Side-chain changes in a nanobody against a Streptomyces DUF732 protein

The target was a DUF732 domain-containing protein from an unclassified Streptomyces.

Target sequence, possibly a single domain of the protein: MDKIREAAGLPPSPKPGARADYLAALNAIDVRIIKPNKEDQAVSRGLNQCGSIKRHPDDEAKLAELALDRFTVSTRLPEIATPDTGRRINTAVHEHLCPDF

Starting nanobody binder, numbered sequentially along the chain: QVQLVESGGGLVQAGGSLRLSCAASGSIDSIDAMGWYRQAPGKERELVAAISSDGGNTYYADSVKGRFTISRDNAKNTVYLQMNSLKPEDTAVYYCAAHDFFREAEYWGQGTQVTVSS

Structure prediction before any mutation:
Amino acid sequence: MDKIREAAGLPPSPKPGARADYLAALNAIDVRIIKPNKEDQAVSRGLNQCGSIKRHPDDEAKLAELALDRFTVSTRLPEIATPDTGRRINTAVHEHLCPDF
Amino acid sequence: QVQLVESGGGLVQAGGSLRLSCAASGSIDSIDAMGWYRQAPGKERELVAAISSDGGNTYYADSVKGRFTISRDNAKNTVYLQMNSLKPEDTAVYYCAAHDFFREAEYWGQGTQVTVSS
Repeated sequence: MDKIREAAGLPPSPKPGARADYLAALNAIDVRIIKPNKEDQAVSRGLNQCGSIKRHPDDEAKLAELALDRFTVSTRLPEIATPDTGRRINTAVHEHLCPDF
Repeated sequence: QVQLVESGGGLVQAGGSLRLSCAASGSIDSIDAMGWYRQAPGKERELVAAISSDGGNTYYADSVKGRFTISRDNAKNTVYLQMNSLKPEDTAVYYCAAHDFFREAEYWGQGTQVTVSS
């Protein structure tokens, strides 16, 4: 039986240690990327970004743009809304939430 | 903690259309996927369609591809199943489901009956 998450193309749920490492990696980029008290939202956004990484594995520029939009960096934090920030978000997502994608 | 409310079921002639809705409320920040299952009398519950919480990924069972469309609205709290070209074999109770990655739990609605008459 297909699980609803797996059918939607999402990675397996991360282990608790991976969650903490992922959130720390986001904070290392800029502490404002995670909204106050919205750590679960940040993880959900990361899991959905994993789906984009799987669909566009060779399109770094598109993935960076998608990350800036998904994490609302483009609107909330325009001063850091650069391709480098998007790539760093994608690295944090891929390394900690979906390393096998 | 999460409540799912389905609506839009009913009786329809073969070839007709219905649109199911599933409104989610409560602690929904950790919901990462939603979808629709169906169960006909005497059969196992089957996944019909699924969508990631941001709407970027979708899935359809082979039996409904090209006829059913899953979507979500901009409010991110409601998922729809547009069912076109309905057949008698689509007759079932349709259940909305949501997965919570943090609580590692699935939430279910009470179900809505869809009956397709020949």

All structures and binding effects were predicted from computer models of the interface, and none was measured.

I51L, in the binder's CDR2, was predicted to have a neutral influence on binding. Ile51 only grazed the target's Ala8, and leucine did the same. Exchanging similar hydrophobic side chains at the margin of an interface probably left little to gain or lose. The starting sequence remained the best design so far.

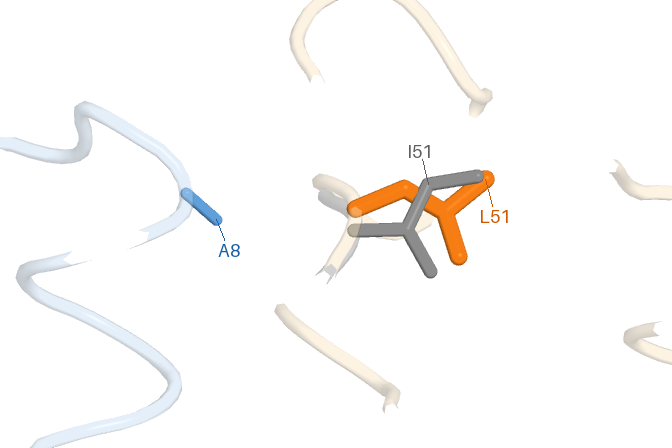
I51L beside the target's Ala8, with the old side chain in gray, the new one in orange and target residues in blue. In every panel, a dashed line is a polar contact in that particular model; the description keeps to bonds found in a majority of the models.

For A33Q in CDR1 together with A50F in CDR2, the predicted difference in binding was negligible. Ala33 had rested against the target's Arg5, whereas the longer glutamine reached Ile4, Ala8 and Leu10. Phe50 settled against Ile4, which alanine had only brushed. Meanwhile the binder's Asp32 lost its salt bridge to Arg5 and its contact with Leu10. The gains and losses may have cancelled, and neither change was kept.

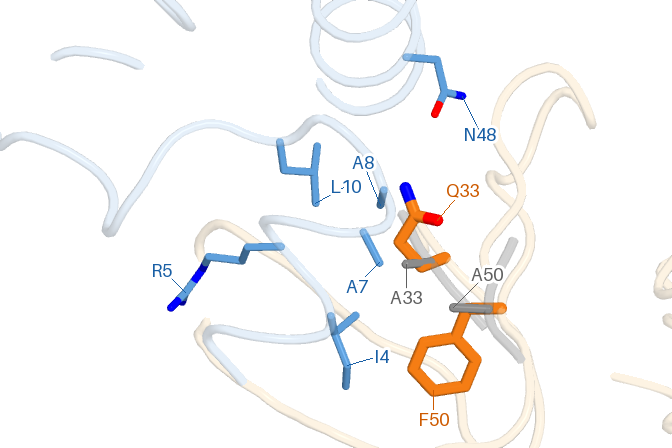
A33Q and A50F among the target's Ile4, Arg5, Ala7, Ala8, Leu10 and Asn48.

The predicted effect of S53D in CDR2 with H99Y in CDR3 was neutral. Ser53 had formed a hydrogen bond with the target's Asn48, but aspartate made only glancing contact there and at Ser44. Tyr99 preserved the histidine's contact with the target's Arg5 and added Ile4. Extra packing may have offset the missing hydrogen bond, and the pair was set aside.

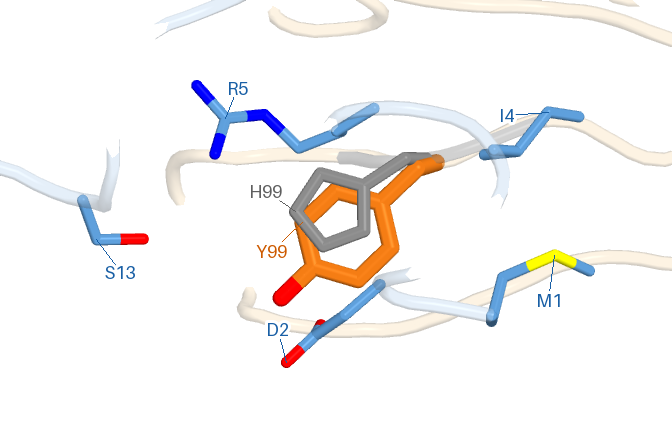
H99Y near the target's Met1, Asp2, Ile4, Arg5 and Ser13.

The complex between the target and the A97T variant was predicted to be about as tight as that of the best design so far. At the base of CDR3, threonine skimmed the target's Ile4 just as alanine had. The binder's Tyr37, Ala50 and His99 gained contact with Ile4, while its Asn57 lost a hydrogen bond to the target's Arg55. A small enlargement seemed tolerable here, but Ala97 stayed.

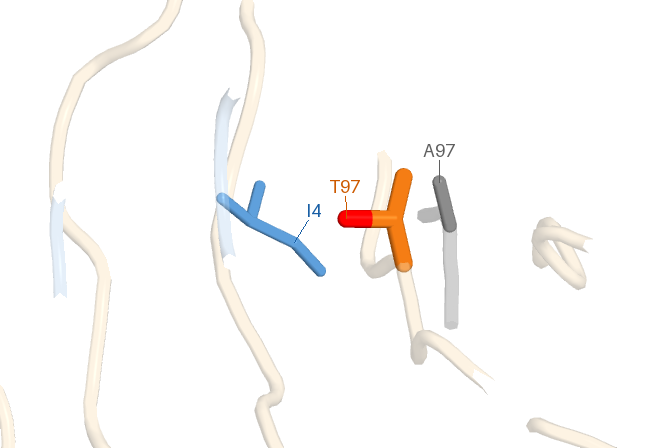
A97T next to the target's Ile4.

N57Y, in CDR2, was predicted neither to favor nor to disfavor binding. Asn57 had made hydrogen bonds to the target's Arg55 and the backbone of Ala8. Tyrosine instead lay against Ala8, Gly9 and Arg55, and the binder's Ser53 gained a hydrogen bond to the target's Ser44. The change was not kept, but it suggested that packing could stand in for the asparagine's polar contacts.

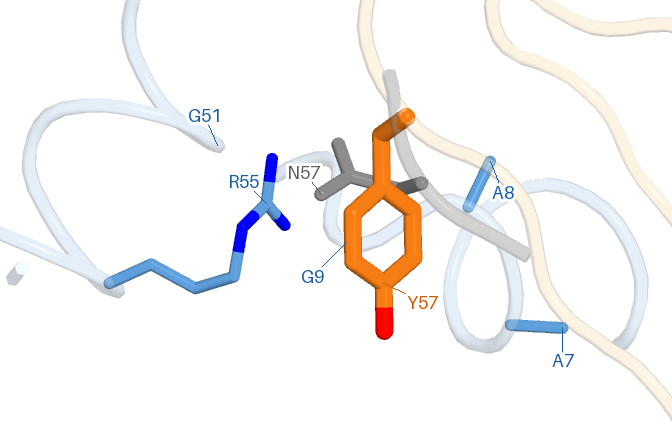
N57Y with the target's Ala7, Ala8, Gly9, Gly51 and Arg55.

For D54Y, also in CDR2, the prediction was an increase in binding. Asp54 had touched the target's Asn48, made a backbone hydrogen bond to it and formed a salt bridge with Arg70. Tyrosine gave up the salt bridge but spread across Ser44, Arg45, Asn48 and Arg70, with backbone hydrogen bonds to Asn48 and Arg70. Nearby, the binder's Ser53 and Gly56 lost hydrogen bonds to the target's Asn48 and Arg55, respectively.

An exposed salt bridge often contributes little because water competes for both charges, while a flat ring can bury a broad surface against arginine side chains. That probably explained the gain, and the D54Y variant became the best design so far.

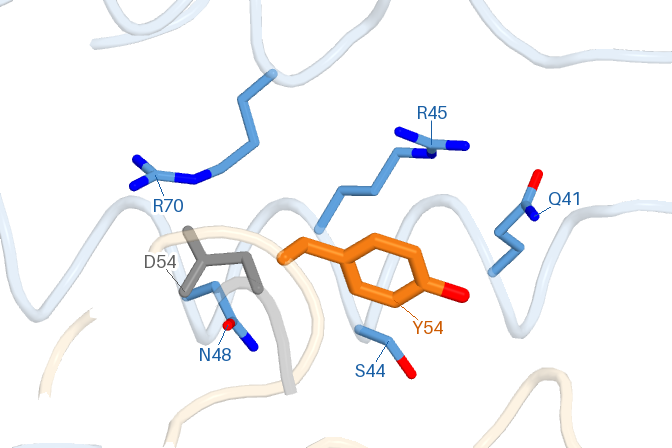
D54Y against the target's Gln41, Ser44, Arg45, Asn48 and Arg70.

The predicted effect of I51Y in CDR2 with F101Y in CDR3 was strongly negative. Ile51 had been marginal to the interface, but Phe101 had nestled against the target's Asp40, Val43, Ser44 and Leu47. The variant could not be placed reliably, so its contacts offered no explanation. A hydroxyl might have suited that partly hydrophobic patch poorly, or the ring at position 51 might have disturbed the nanobody itself. Both changes were dropped.

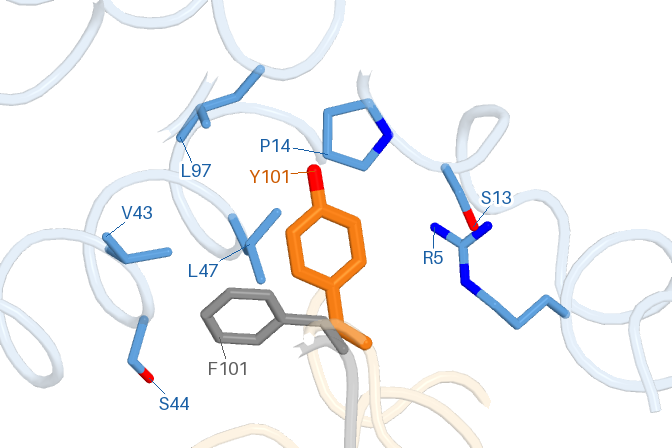
F101Y with target residues including Arg5, Ser13, Val43, Ser44 and Leu47.

The S30D variant was predicted to bind the target far less tightly than the best design so far. Ser30, in CDR1, had sat against the target's Asp40. No dependable binding arrangement emerged with aspartate, but repulsion between neighboring carboxylates was a plausible cause. The change was rejected.

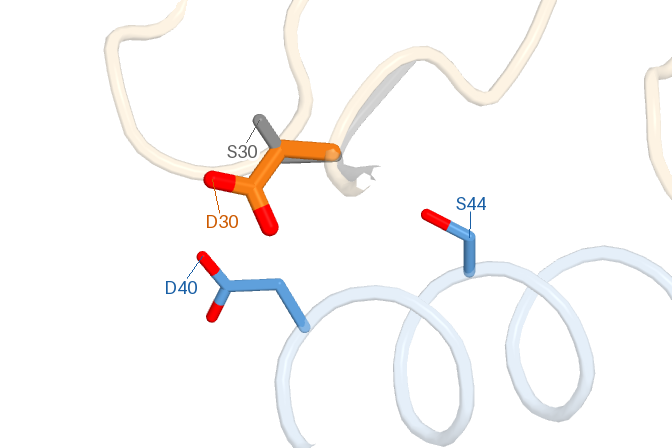
S30D near the target's Asp40 and Ser44, with the variant laid onto the earlier design's pose.

D29I in CDR1, combined with F102L in CDR3, was predicted to strongly disfavor binding. Asp29 had formed a salt bridge with the target's Lys38, touched Asp40 and Gln41, and made a backbone hydrogen bond to Ser44. Phe102 had only brushed the target's Arg19 and Asp40. The variant's position on the target was uncertain. Putting a hydrophobic side chain among those polar partners of Asp29 seemed the likelier problem, although neither change was tested alone. Neither was carried forward.

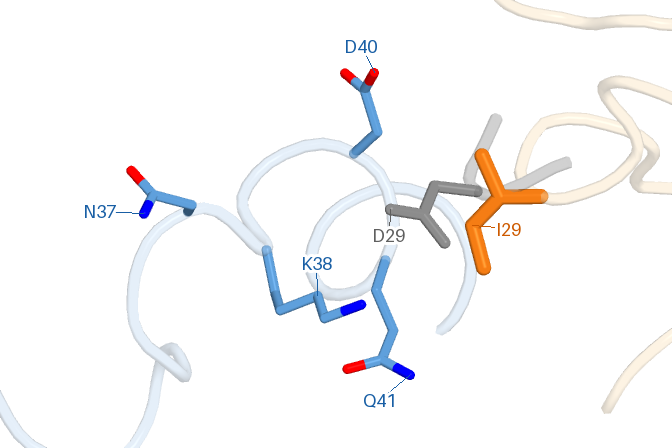
D29I beside the target's Asn37, Lys38, Asp40 and Gln41.

For Y59M, at the end of CDR2, predicted binding was essentially unchanged. Tyrosine and methionine both leaned on the target's Ala7, and the binder's Tyr54 picked up a contact with the target's Gln41. A methyl group like that of Ala7 apparently needed only a nonpolar neighbor, aromatic or not. Tyr59 was retained.

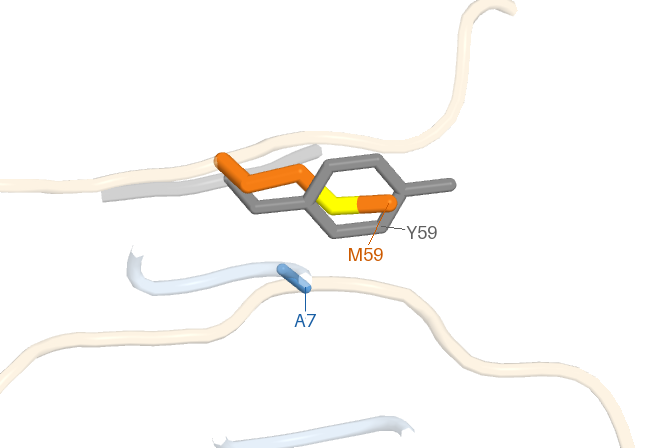
Y59M next to the target's Ala7.

The predicted effect of Y54I on binding was negative. Tyr54 had covered the surface running from the target's Ser44 to Arg70, and with isoleucine the complex could not be modelled with confidence. Hydrophobicity alone therefore seemed insufficient, perhaps because a shorter, branched side chain lacked the ring's reach and flat face. Tyr54 stayed.

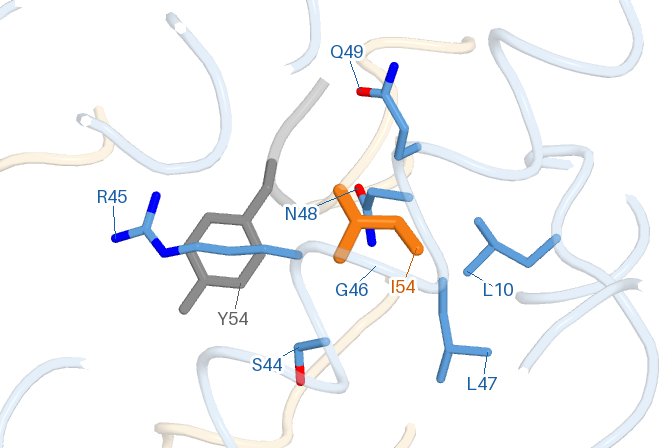
Y54I near the target's Ser44, Arg45, Leu47 and Asn48, with the variant laid onto the earlier design's pose.

The complex carrying S30R in CDR1 and N57V in CDR2 was predicted to be far tighter than that of the best design so far. Arg30 lay against the target's Asp40, as serine had, and although no salt bridge appeared, its positive charge may have suited a spot where aspartate had fared badly. Val57 replaced the asparagine's hydrogen bonds with a nonpolar contact to the target's Ala8.

The interface also shifted elsewhere. The binder's Tyr37 met the target's Lys3, Glu104 reached the target's Ser13, and Glu106 formed a hydrogen bond to the backbone of Ile4. The binder's Asp32 and Ala33 let go of the target's Arg5, breaking the Asp32 salt bridge. The gain could not be assigned to either change alone, and both joined Tyr54 in the best design so far.

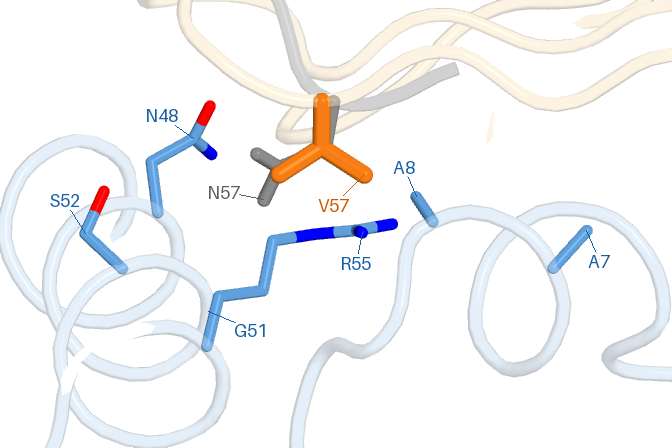
N57V among the target's Ala7, Ala8, Asn48, Gly51, Ser52 and Arg55.

A97F, at the base of CDR3, was predicted to weigh heavily against binding. Phenylalanine pressed against the target's Ile4, which alanine had scarcely reached. However, the binder's Asp32 lost contact with the target's Ser44, Tyr37 parted from Lys3, and Phe101 lost a backbone hydrogen bond to Ser13. Where threonine had been tolerated earlier, the much larger ring probably pushed the partners out of register. Ala97 was retained.

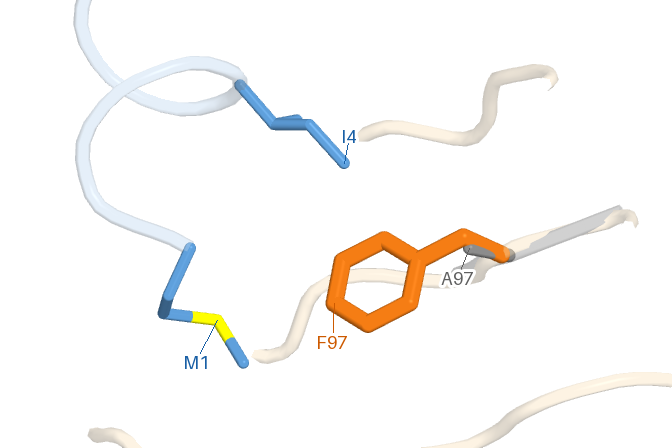
A97F near the target's Met1 and Ile4, with the old binder laid onto the new pose.

For S52T, in CDR2, the prediction was stronger binding. Serine had formed a hydrogen bond with the target's Asn48, while threonine fitted against both Asn48 and Leu10 without that bond. The binder's Val57 also gained contact with the target's Gly51, His99 met Ile4, and Glu104 formed a hydrogen bond to the backbone of Ser13. The added methyl group probably filled a small space beside Leu10. This variant became the best design so far.

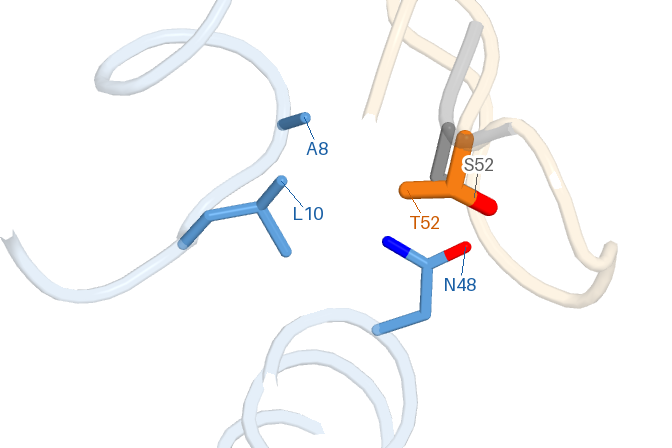
S52T with the target's Ala8, Leu10 and Asn48.

The predicted effect of R30S with Y54D, which restored the starting residues at both positions, was strongly negative. These changes removed the arginine beside the target's Asp40 and the ring spanning Gln41, Ser44, Arg45, Asn48 and Arg70. No trustworthy placement of the binder resulted. The loss agreed with the earlier benefit of Tyr54 but did not isolate the contribution of Arg30. Both reversions were discarded.

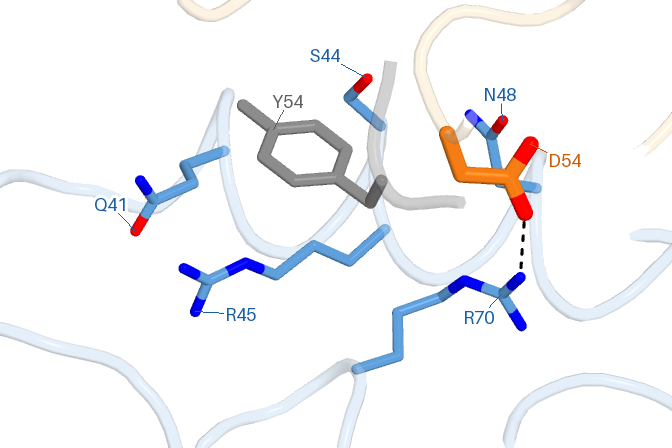
Y54D beside the target's Gln41, Ser44, Arg45, Asn48 and Arg70.

The variant with Y59F in CDR2 and F101E in CDR3 was predicted to bind far less tightly than the best design so far. Phe59 kept the tyrosine's contact with the target's Ala7. Glu101 still touched the target's Val43 and Leu47 and formed hydrogen bonds with Ser44, but it lost the backbone hydrogen bond to Ser13 and brought a negative charge close to Asp40. The binder's Gly55 also lost its backbone hydrogen bond to the target's Arg70. Since position 59 had tolerated methionine, F101E was the likelier cause, and neither change was kept.

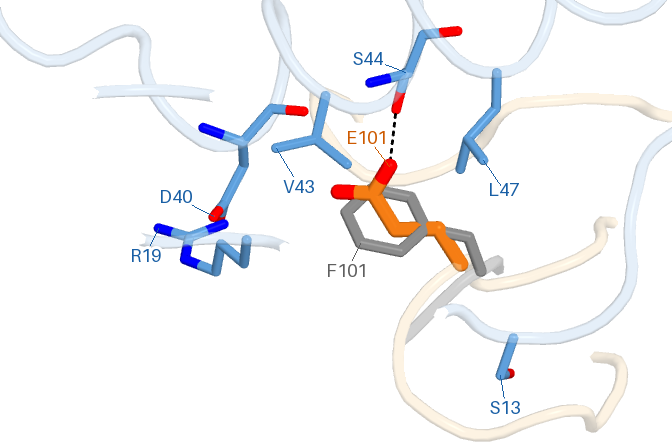
F101E among the target's Ser13, Arg19, Asp40, Val43, Ser44 and Leu47.

The best design overall carried S30R, S52T, D54Y and N57V. It was predicted to bind far better than the starting nanobody, and its interface was modelled with confidence.

Final sequence: QVQLVESGGGLVQAGGSLRLSCAASGSIDRIDAMGWYRQAPGKERELVAAITSYGGVTYYADSVKGRFTISRDNAKNTVYLQMNSLKPEDTAVYYCAAHDFFREAEYWGQGTQVTVSS

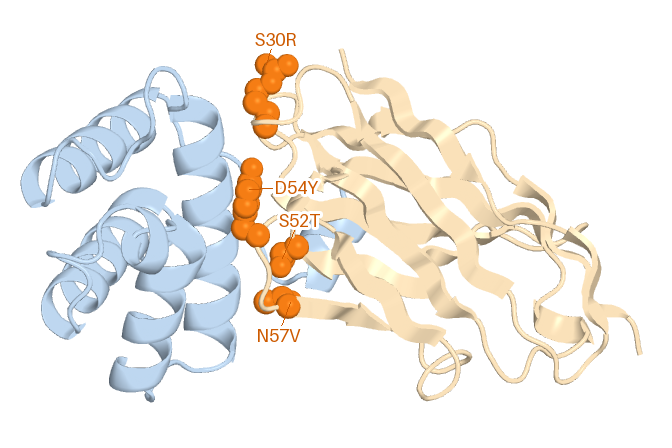
The final complex, with the target in pale blue, the binder in pale orange and side chains that differ from the start as orange spheres.

The predictions favored a binder that closely covered the target's helical face from Asp40 to Asn48, along with Arg70 and the stretch from Lys3 to Ser13. The clearest preferences were in the binder's CDR2: a broad aromatic side chain at position 54, against the target's Arg45, Asn48 and Arg70, and a compact threonine at position 52, beside Leu10. Arginine at binder position 30 and valine at 57 were favored as a pair. Asp29, facing the target's Lys38, and Phe101, over Val43 and Leu47, appeared worth preserving, though each was changed only alongside another residue. Binder position 59 accepted methionine as readily as tyrosine.

The predictions argued against adding negative charge near the target's Asp40, placing a bulky ring at binder position 97, or putting aspartate or isoleucine at position 54. On this target, they repeatedly favored well-fitted packing even at the cost of a salt bridge or hydrogen bond.